Editing an antibody against zinc resistance-associated protein

The target is zinc resistance-associated protein from Pseudomonadota, possibly just one domain of it: MMDDDMMGMMGGMMHGSGPIGMLDLTDDQRAKINKIQDEQRKKNWDAMGKIMDEQSKLRDLYAADKRDPKIIGAVYGTIFNLKRQMIEATIDAQNRMEALLTDQQRQELKQSRRGTGGSRMGPGGARGGMMR

The starting antibody Fv, numbered sequentially along each chain, is: VH: QVQLQQPGAELVRPGASVKLSCKASGYTFTDYWINWFKQRPDQGLEWIGRIRPHNGETHYNQKFKDKAILTVDRSSSTAYMQLSSLTSEDSAVYYCTRGPKYGAGFTYFEYWGQGTSVTVSS VL: DVVMTQTPLSLPVSLGDQASISCRSSQTDPSLRLFTVLHWYLQKPGQSPKLLIYKDDDRASGVPDRFSGSGSGTDFTLKISRVEAEDLGVYFCSQNSFSSVTFGGGTKLEIK

The two are predicted to dock like this:
């Protein structure tokens, strides 16, 4: 199973949210965005925990004297559905945070996402596709 | 009624070994990890490691990997921790715990033994 | 190594007071924090720790709603809205990852 793919996706999602923190947010915007981000972190923890529990089941099922294809397949199905739910929740959280921005702030955010020639600072700007 | 029974105290000499027990009851022993913690006076708890009773799989905090050995006896639903080469730094209360069912990743510790007080003295 | 720093070390209160306990994590890597959560435990004299709050702000079974957890990033707070006698003891925060557990040094909640 591609744990590295999910770990890379979660790391990219966190760094993709970094530009919103660089905007000149009001105190109210910052509080509401922080709340959405904290809720998302808890959802990420819950889903990753469940995925790891299912992966532990796979380890036992593959070590058994007889390996049942339907039981193993059902565990994989659960893992895939959990990963889908994480992607959907992450996109929803990003949309909800962006809905709190002004039109000017949204334009600034679009500009920071558009170009490789942008004014990205630090390692986070280069990390998206490099996290396995 | 989940219970984890530990002896109350152990008095041991420096350089010796001690084997601490944690007898589980009220649930299916092989379905849950057992974790072990060290608590010295006025200090936080240190995670020592965990064992999966089903297959004996262990994970150790690197700090304790040369100090502690975790085992189980499935027939008696008992987890064990052996501490070796005891010094005064090993004097502490040691807890076993049970977390949620399944897996390595999702552990908050709801069920605790009462702890074994280990005193290392000459 | 992650260090969990609790403040204050001792918090004297009168019954009925509001109490607030802080916990700070030395873990600053945003990627690793994505996969960590914070728990709170109460240890009464002569007893083992008991879980109060898990996953930052979820109350464990049987824990009254006067206990609340909050926080983000590296800074977390446990609040008790009205302290009762059964609330006295030592409070520990714990930062858990999928591979490790680190506890704070404790905060003693005691009567003035």
């Amino acid at each position: 199973m591609m744990d590295d793919d999910m770990m890379g996706m979660m790391g990219g999602m966190m760094h993709g949210s970094g530009p919103i923190g660089m905007l000149d947010l009001t105190d109210d915007q910052r509080a509401k965005i922080n709340k959405i981000q904290d809720e998302q972190r808890k959802k990420n923890w819950d889903a990753m925990g469940k995925i790891m529990d299912e992966q532990s089941k796979l380890r036992d099922l593959y070590a058994a004297d007889k390996r049942d294809p339907k039981i193993i397949g059902a565990v994989y199905g659960t893992i895939f559905n959990l990963k889908r739910q994480m992607i959907e929740a992450t996109i929803d959280a990003q949309n909800r945070m962006e809905a709190l921005l002004t039109d000017q702030q949204r334009q600034e955010l679009k500009q920071s996402r558009r170009g490789t020639g942008g004014s990205r600072m630090g390692p986070g700007g280069a990390r998206g596709g490099m996290m396995r | 009624q989940v219970q984890l029974q530990q002896p109350g105290a152990e008095l041991v000499r420096p350089g010796a070994s001690v084997k601490l027990s944690c007898k589980a009851s009220g649930y299916t022993f092989t379905d849950y990890w057992i974790n072990w913690f060290k608590q010295r006076p006025d200090q936080g708890l240190e995670w020592i490691g965990r064992i999966r009773p089903h297959n004996g799989e262990t994970h150790y905090n690197q700090k304790f990997k040369d100090k502690a050995i975790l085992t189980v006896d499935r027939s008696s639903s008992t987890a064990y921790m052996q501490l070796s080469s005891l010094t005064s730094e090993d004097s502490a209360v040691y807890y076993c715990t049970r977390g949620p069912k399944y897996g390595a990743g999702f552990t908050y510790f709801e069920y605790w033994g009462q702890g074994t007080s280990v005193t290392v003295s000459s | 190594d992650v260090v969990m720093t609790q403040t204050p070390l001792s918090l004297p209160v009168s019954l009925g007071d509001q109490a607030s306990i802080s916990c700070r994590s030395s873990q600053t890597d945003p990627s690793l924090r994505l996969f960590t959560v914070l728990h709170w435990y109460l240890q009464k004299p002569g007893q083992s720790p008991k879980l109060l709050i898990y996953k930052d702000d979820d109350r464990a079974s049987g824990v009254p709603d006067r206990f609340s957890g909050s926080g983000s990033g590296t800074d977390f707070t446990l609040k008790i809205s009205r302290v009762e006698a059964e609330d006295l003891g030592v409070y520990f925060c714990s930062q858990n990852s999928f591979s490790s557990v680190t506890f704070g040094g404790g905060t003693k909640l005691e009567i003035k």

Every structure and every effect on binding described here is computed, not measured.

If you tried light-chain D57M, in CDR-L2, what outcome for binding would you anticipate? A predicted decline. Asp57 forms a salt bridge with the target's Lys42, and with methionine there the antibody has no reliable modelled placement. A neutral side chain cannot pair with lysine's positive charge, which probably explains the loss. The starting design remains the parent sequence.

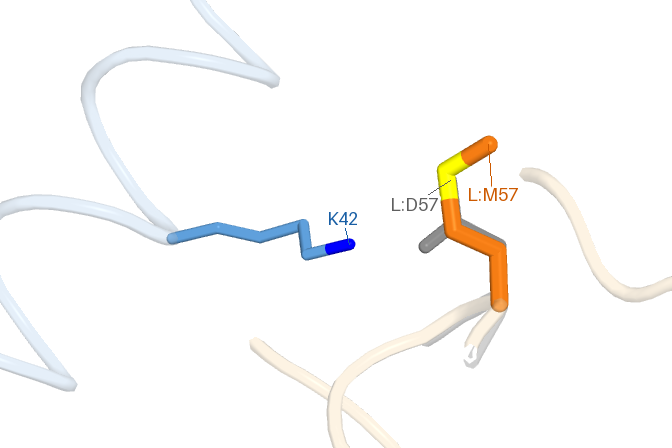
Light-chain D57M near the target's Lys42, with the variant laid onto the earlier pose and, as in all close-ups, the old side chain gray, the new one orange and target residues blue. Only one of the repeated predictions is pictured each time, with dashes for its possible hydrogen bonds; the text counts only contacts that most of the models share.

Do heavy-chain F106A, in CDR-H3, and light-chain D57E together improve predicted binding, or are they a liability? They improve it. Phe106 lies against the target's Trp45 and Gly49, whereas alanine only grazes Trp45. Glu57 keeps the negative charge and the salt bridge to the target's Lys42, though light-chain Asp58 loses its own. Hydrogen bonds appear from the light-chain Leu34 backbone to the target's Asn44, and from light-chain Ser72 to its Asp38. The antibody may be settling in more comfortably, but neither edit can be credited alone. Both enter the parent sequence.

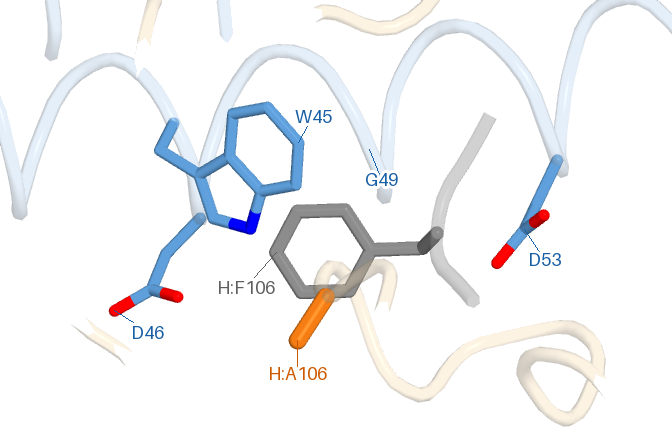
Heavy-chain F106A with the target's Trp45, Asp46, Gly49 and Asp53.

Would the antibody be expected to bind better or worse after light-chain V37G, in CDR-L1? Worse. Val37 rests against the target's Lys42 and Trp45, while glycine hardly reaches Arg41 and Trp45, and the antibody sits differently. Removing the side chain likely takes away a nonpolar support and loosens the loop. Valine stays.

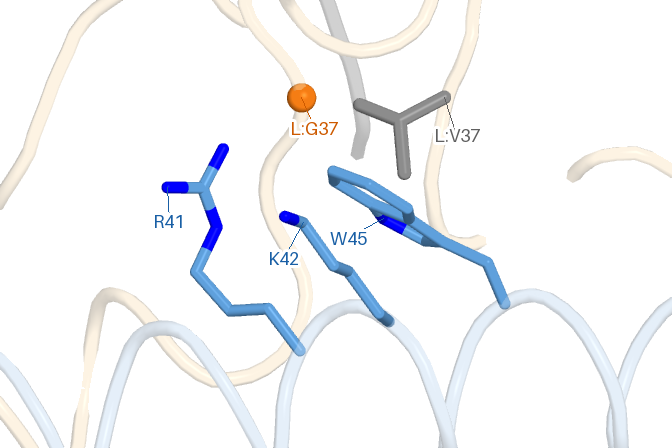
Light-chain V37G with the target's Arg41, Lys42 and Trp45.

What would you anticipate from heavy-chain A104K, in CDR-H3? Essentially no change in predicted binding. Ala104 makes a backbone hydrogen bond to the target's Asp53, whereas lysine only skims Lys50 and Asp53 and forms no salt bridge. Heavy-chain Tyr102 gains contact with the target's Ser56, and light-chain Leu32 loses contact with its Met7. These changes may roughly cancel, and the edit is not kept.

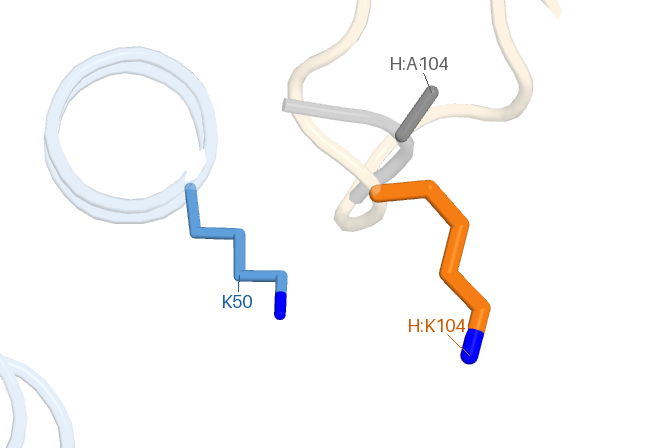
Heavy-chain A104K with the target's Lys50.

Is light-chain T36D, in CDR-L1, predicted to be a help or a liability? A serious liability. Thr36 hydrogen bonds through its backbone to the target's Arg41, and the aspartate variant yields no trustworthy placement. An acid near arginine looks attractive, but a backbone bond depends on the loop's shape, which a new charge may disturb. The parent sequence is unchanged.

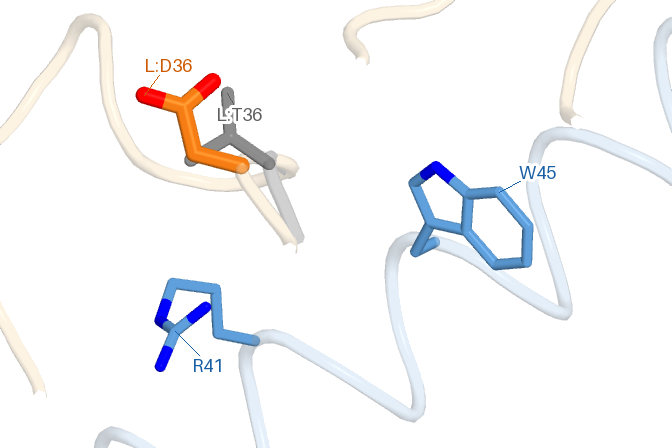
Light-chain T36D with the target's Arg41 and Trp45.

Would modelled binding be better or worse after light-chain L34Q, in CDR-L1? Better. Leu34 touches the target's Met14 and makes a backbone hydrogen bond to its Asn44. Glutamine keeps both and also reaches Met10. Its longer, flexible side chain plausibly lies along the methionines while leaving its polar tip to water. The edit joins the parent sequence.

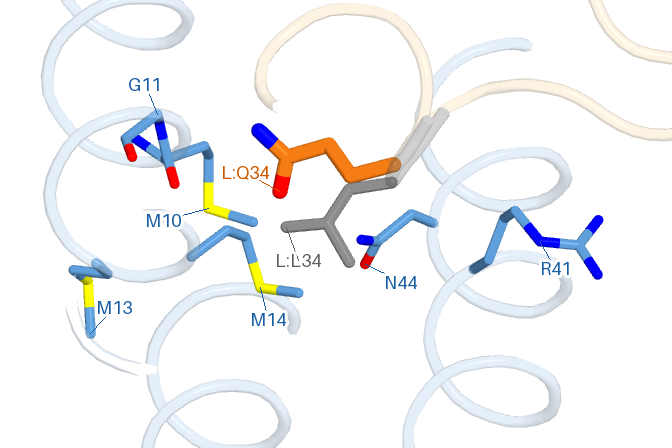
Light-chain L34Q with the target's Met10, Gly11, Met13, Met14, Arg41 and Asn44.

If you tried light-chain K55Y, in CDR-L2, what would you expect for binding? A steep predicted decline. Lys55 lies along the target's Trp45 and forms a salt bridge with its Asp46, and with tyrosine no dependable complex emerges. Lysine offers a slim hydrocarbon stem for the ring and a positive tip for the acid, a combination that bulky, neutral tyrosine presumably cannot replace. Lysine stays.

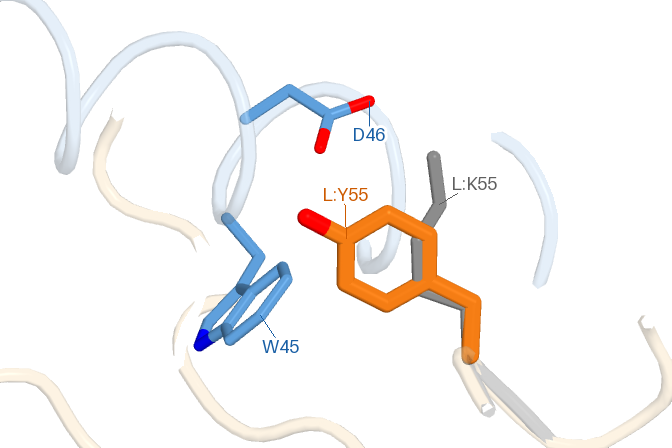
Light-chain K55Y laid onto the earlier pose, with the target's Trp45 and Asp46.

Do heavy-chain E57Q, in CDR-H2, and light-chain T36Q help or hurt predicted binding? They hurt it. Heavy-chain Glu57 hydrogen bonds to the target's Ser56 and lies against its Arg59, but glutamine scarcely meets either. Light-chain Gln36 preserves the backbone bond to the target's Arg41. Heavy-chain Tyr102 gains contact with the target's Ser56, yet heavy-chain His54 and Asn55 lose its Asp60, and light-chain Lys55 leaves its Trp45. A weaker CDR-H2 grip is a plausible cause, though the edits cannot be separated. Neither is kept.

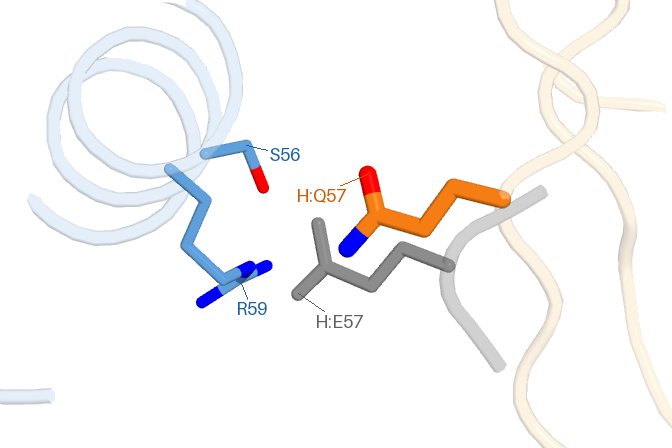
Heavy-chain E57Q with the target's Ser56 and Arg59.

Would the antibody be expected to bind better or worse after light-chain Q34T? Worse. Threonine still touches the target's Met14 and Asn44, but lacks glutamine's contact with Met10 and its backbone bond to Asn44. Heavy-chain Asn55 also loses the target's Asp60, and light-chain Phe35 its Met86. Leucine and glutamine both support the backbone bond, so a short side chain branched close to the backbone may fit this loop poorly. Glutamine stays.

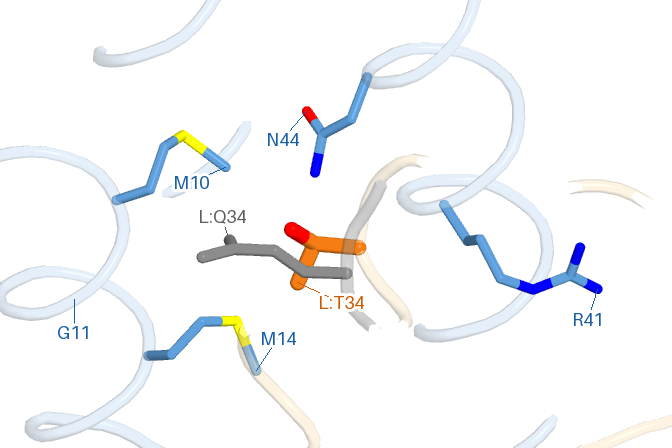
Light-chain Q34T with the target's Met10, Gly11, Met14, Arg41 and Asn44.

What outcome would you anticipate for heavy-chain Y102F, in CDR-H3? A predicted improvement. Tyr102 only brushes the target's Asp53, while phenylalanine settles against Asp53, Ser56 and Lys57. Heavy-chain Trp33 and the Gly105 backbone gain hydrogen bonds to that same Asp53, and light-chain His39 meets the target's Trp45. In exchange, heavy-chain His54 loses its bond to the target's Asp60, and light-chain Leu32 and Phe35 lose its Met7 and Met2, respectively. Without the hydroxyl, the ring can apparently lie closer to the helix. The edit enters the parent sequence.

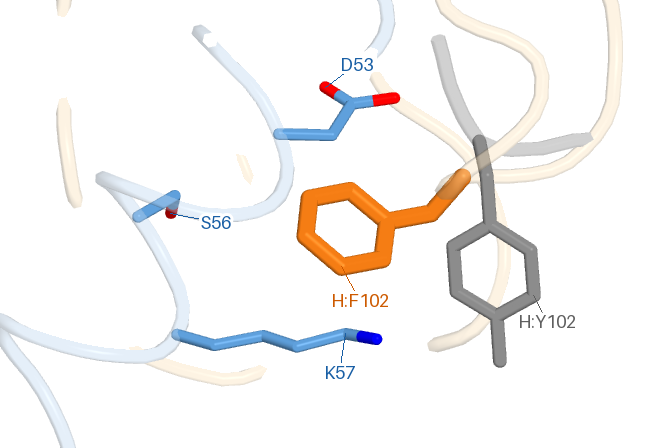
Heavy-chain Y102F with the target's Asp53, Ser56 and Lys57.

Is heavy-chain A106S, combined with light-chain T36G, D56T and S99T, predicted to be a gain or a liability? A major liability, and the complex can no longer be modelled with confidence. In the parent sequence, Ala106 touches the target's Trp45, Thr36 makes its backbone bond to Arg41, and Ser99 in CDR-L3 touches the target's Met1. Asp56 in CDR-L2 forms a salt bridge with the target's Arg41 and rests on its Lys42. Removing that acid is a natural suspect, but any of the edits could contribute. All are dropped.

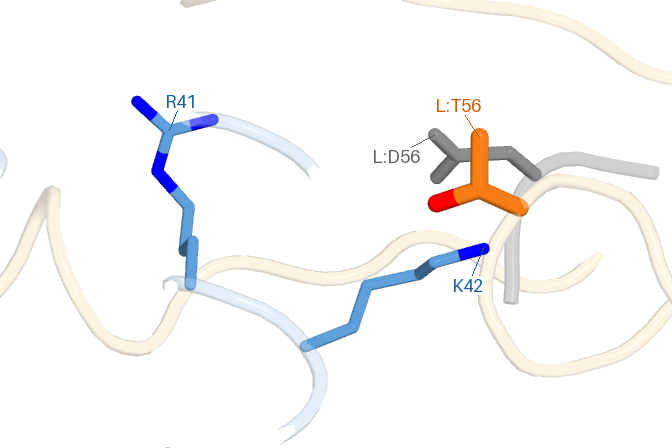
Light-chain D56T with the target's Arg41 and Lys42.

Would modelled binding be better or worse after heavy-chain A104S and light-chain S31R, in CDR-L1? Much worse. Serine, like alanine, only skims the target's Lys50 and Asp53. Ser31 hardly reaches the target's Met14, while arginine lies against Met7 and Gly11. Heavy-chain Thr107 and light-chain Phe98 gain contacts around the target's Trp45, but heavy-chain Trp33, Arg52 and Asn55 lose theirs with its Asp53, Ser56 and Asp60, respectively. The new packing seems a poor trade for that polar network, and the parent sequence stands.

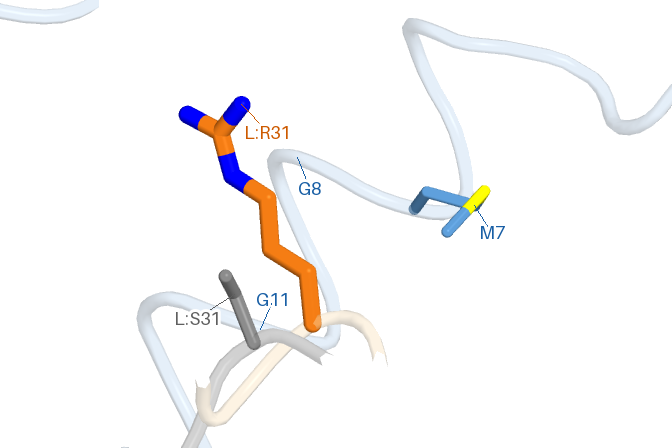
Light-chain S31R, with the old binder laid onto the new pose, beside the target's Met7, Gly8 and Gly11.

What would you anticipate from heavy-chain A104S with light-chain S31R, T36S and N96T? A predicted improvement. Asn96 in CDR-L3 only grazes the target's Trp45, whereas threonine hydrogen bonds to it, including through the backbone. Ser36 keeps the backbone bond to the target's Arg41, Arg31 now rests on its Met14, and Ser104 remains in light contact. Heavy-chain Tyr108 gains the target's Trp45 and light-chain Pro30 its Met14, while heavy-chain Glu57 stops packing against its Arg59. Since A104S and S31R fare badly as a pair, the reversal comes from adding T36S, N96T or both, perhaps through a firmer hold on the tryptophan. All four edits enter the parent sequence.

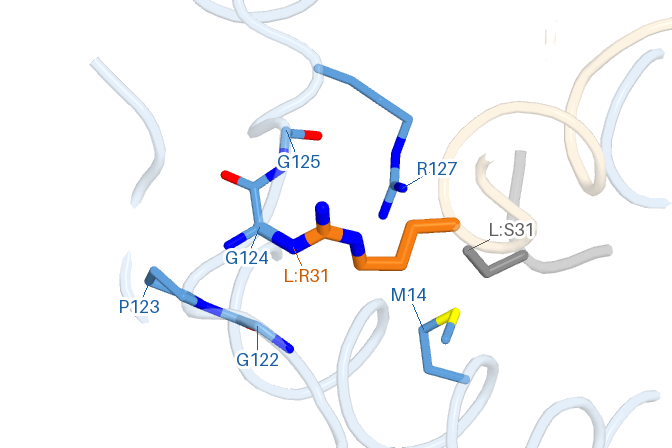
Light-chain S31R with the target's Met14, Gly122, Pro123, Gly124, Gly125 and Arg127.

Do heavy-chain E57A and G103K, with light-chain P30Y and V37P, improve predicted binding or harm it? They harm it greatly, leaving no credible placement. In the parent sequence, heavy-chain Glu57 bonds to the target's Ser56 and Arg59, and the Gly103 backbone in CDR-H3 to its Asp53. In CDR-L1, Pro30 touches the target's Met14, and Val37 its Lys42 and Trp45. The edits remove a salt bridge and probably reshape two loops, so blame cannot be assigned to one. None is kept.

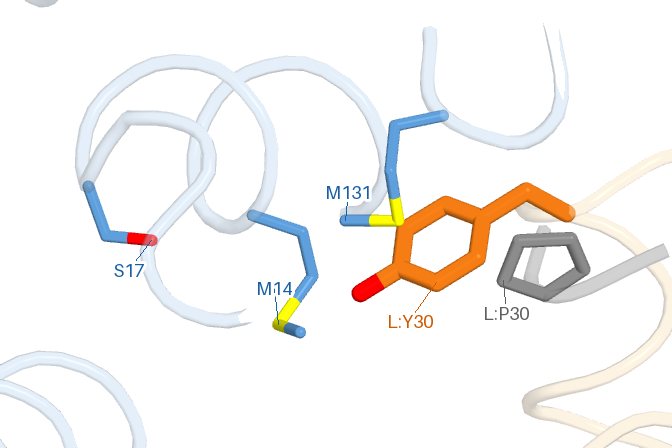
Light-chain P30Y with the target's Met14, Ser17 and Met131.

Would the antibody be expected to bind better or worse after heavy-chain G103L and light-chain F35E? Far worse, again without a reliable modelled complex. Leucine may crowd the spot where the Gly103 backbone bonds to the target's Asp53. Glutamate puts a charge where the Phe35 ring, in CDR-L1, nestles among the target's Met13, Asn44 and Met48, a largely nonpolar setting. Either could be responsible, and both are discarded.

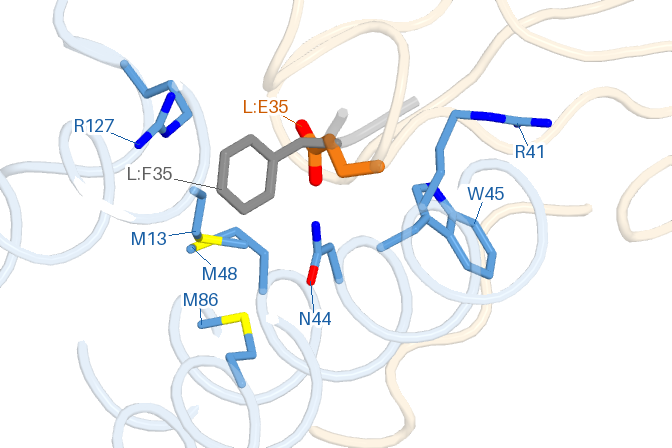
Light-chain F35E laid onto the earlier pose, with the target's Met13, Arg41, Asn44, Trp45, Met48, Met86 and Arg127.

If you tried heavy-chain G105N, in CDR-H3, what outcome would you anticipate? A large predicted decline. Gly105 makes a backbone hydrogen bond to the target's Asp53, while asparagine instead presses against Asp46. Light-chain Phe35 picks up the target's Met86, but light-chain His39 and Thr96 lose their packing and hydrogen bonds with its Trp45. A side chain here likely displaces the loop and unsettles its neighbours. Glycine stays.

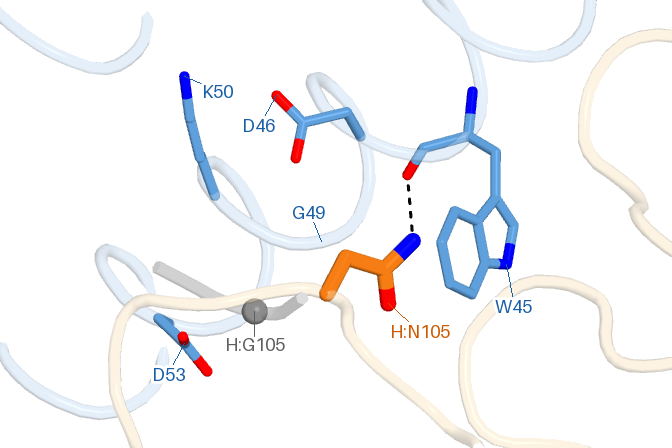
Heavy-chain G105N with the target's Trp45, Asp46, Gly49, Lys50 and Asp53.

Does light-chain F35Y improve predicted binding, or is it a liability? Neither; it is about neutral. Tyrosine keeps phenylalanine's contacts with the target's Asn44 and Met48, and exchanges Met13 for Met2 and Met10. The ring appears to be what matters, with room for a hydroxyl among these flexible methionines. The edit is not carried forward.

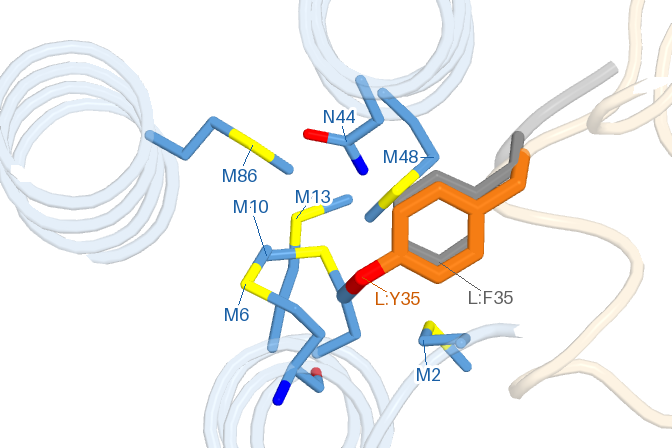
Light-chain F35Y with the target's Met2, Met6, Met10, Met13, Asn44, Met48 and Met86.

The best design overall carries heavy-chain Y102F, A104S and F106A, and light-chain S31R, L34Q, T36S, D57E and N96T. It is predicted to bind far better than the starting design, with a confidently modelled interface, and its sequence is: VH: QVQLQQPGAELVRPGASVKLSCKASGYTFTDYWINWFKQRPDQGLEWIGRIRPHNGETHYNQKFKDKAILTVDRSSSTAYMQLSSLTSEDSAVYYCTRGPKFGSGATYFEYWGQGTSVTVSS VL: DVVMTQTPLSLPVSLGDQASISCRSSQTDPRLRQFSVLHWYLQKPGQSPKLLIYKDEDRASGVPDRFSGSGSGTDFTLKISRVEAEDLGVYFCSQTSFSSVTFGGGTKLEIK

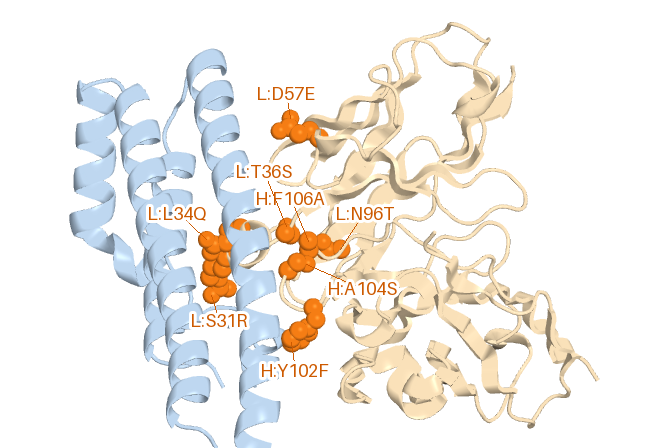
The whole final complex, with the target pale blue, the binder pale orange and the side chains that differ from the start as orange spheres.

The predictions favor a binder that surrounds the target's Trp45 and matches the charges along its helix. Heavy-chain Ala106 and Tyr108 and light-chain Val37, His39 and Lys55 pack around the tryptophan, and light-chain Thr96 hydrogen bonds to it. On the light chain, acids at 56 and 57 pair with the target's Arg41 and Lys42, and Lys55 with its Asp46. On the heavy chain, Glu57 pairs with the target's Arg59, and Arg52 with its Asp60.

Near the target's Asp53, the models favor phenylalanine over tyrosine at heavy-chain 102, and glycines at 103 and 105 that let the backbone approach. Against the target's methionines, they favor aromatic rings at light-chain 35 and 98, and glutamine at light-chain 34, whose backbone bonds to the target's Asn44. Serine or threonine suits light-chain 36.

The predictions argue against neutralizing the salt bridges, removing the light-chain Val37 side chain, putting threonine at light-chain 34 or aspartate at 36, and adding bulk at heavy-chain 105. Bulk at heavy-chain 103 and charge at light-chain 35 also look risky, though they appear only alongside other edits.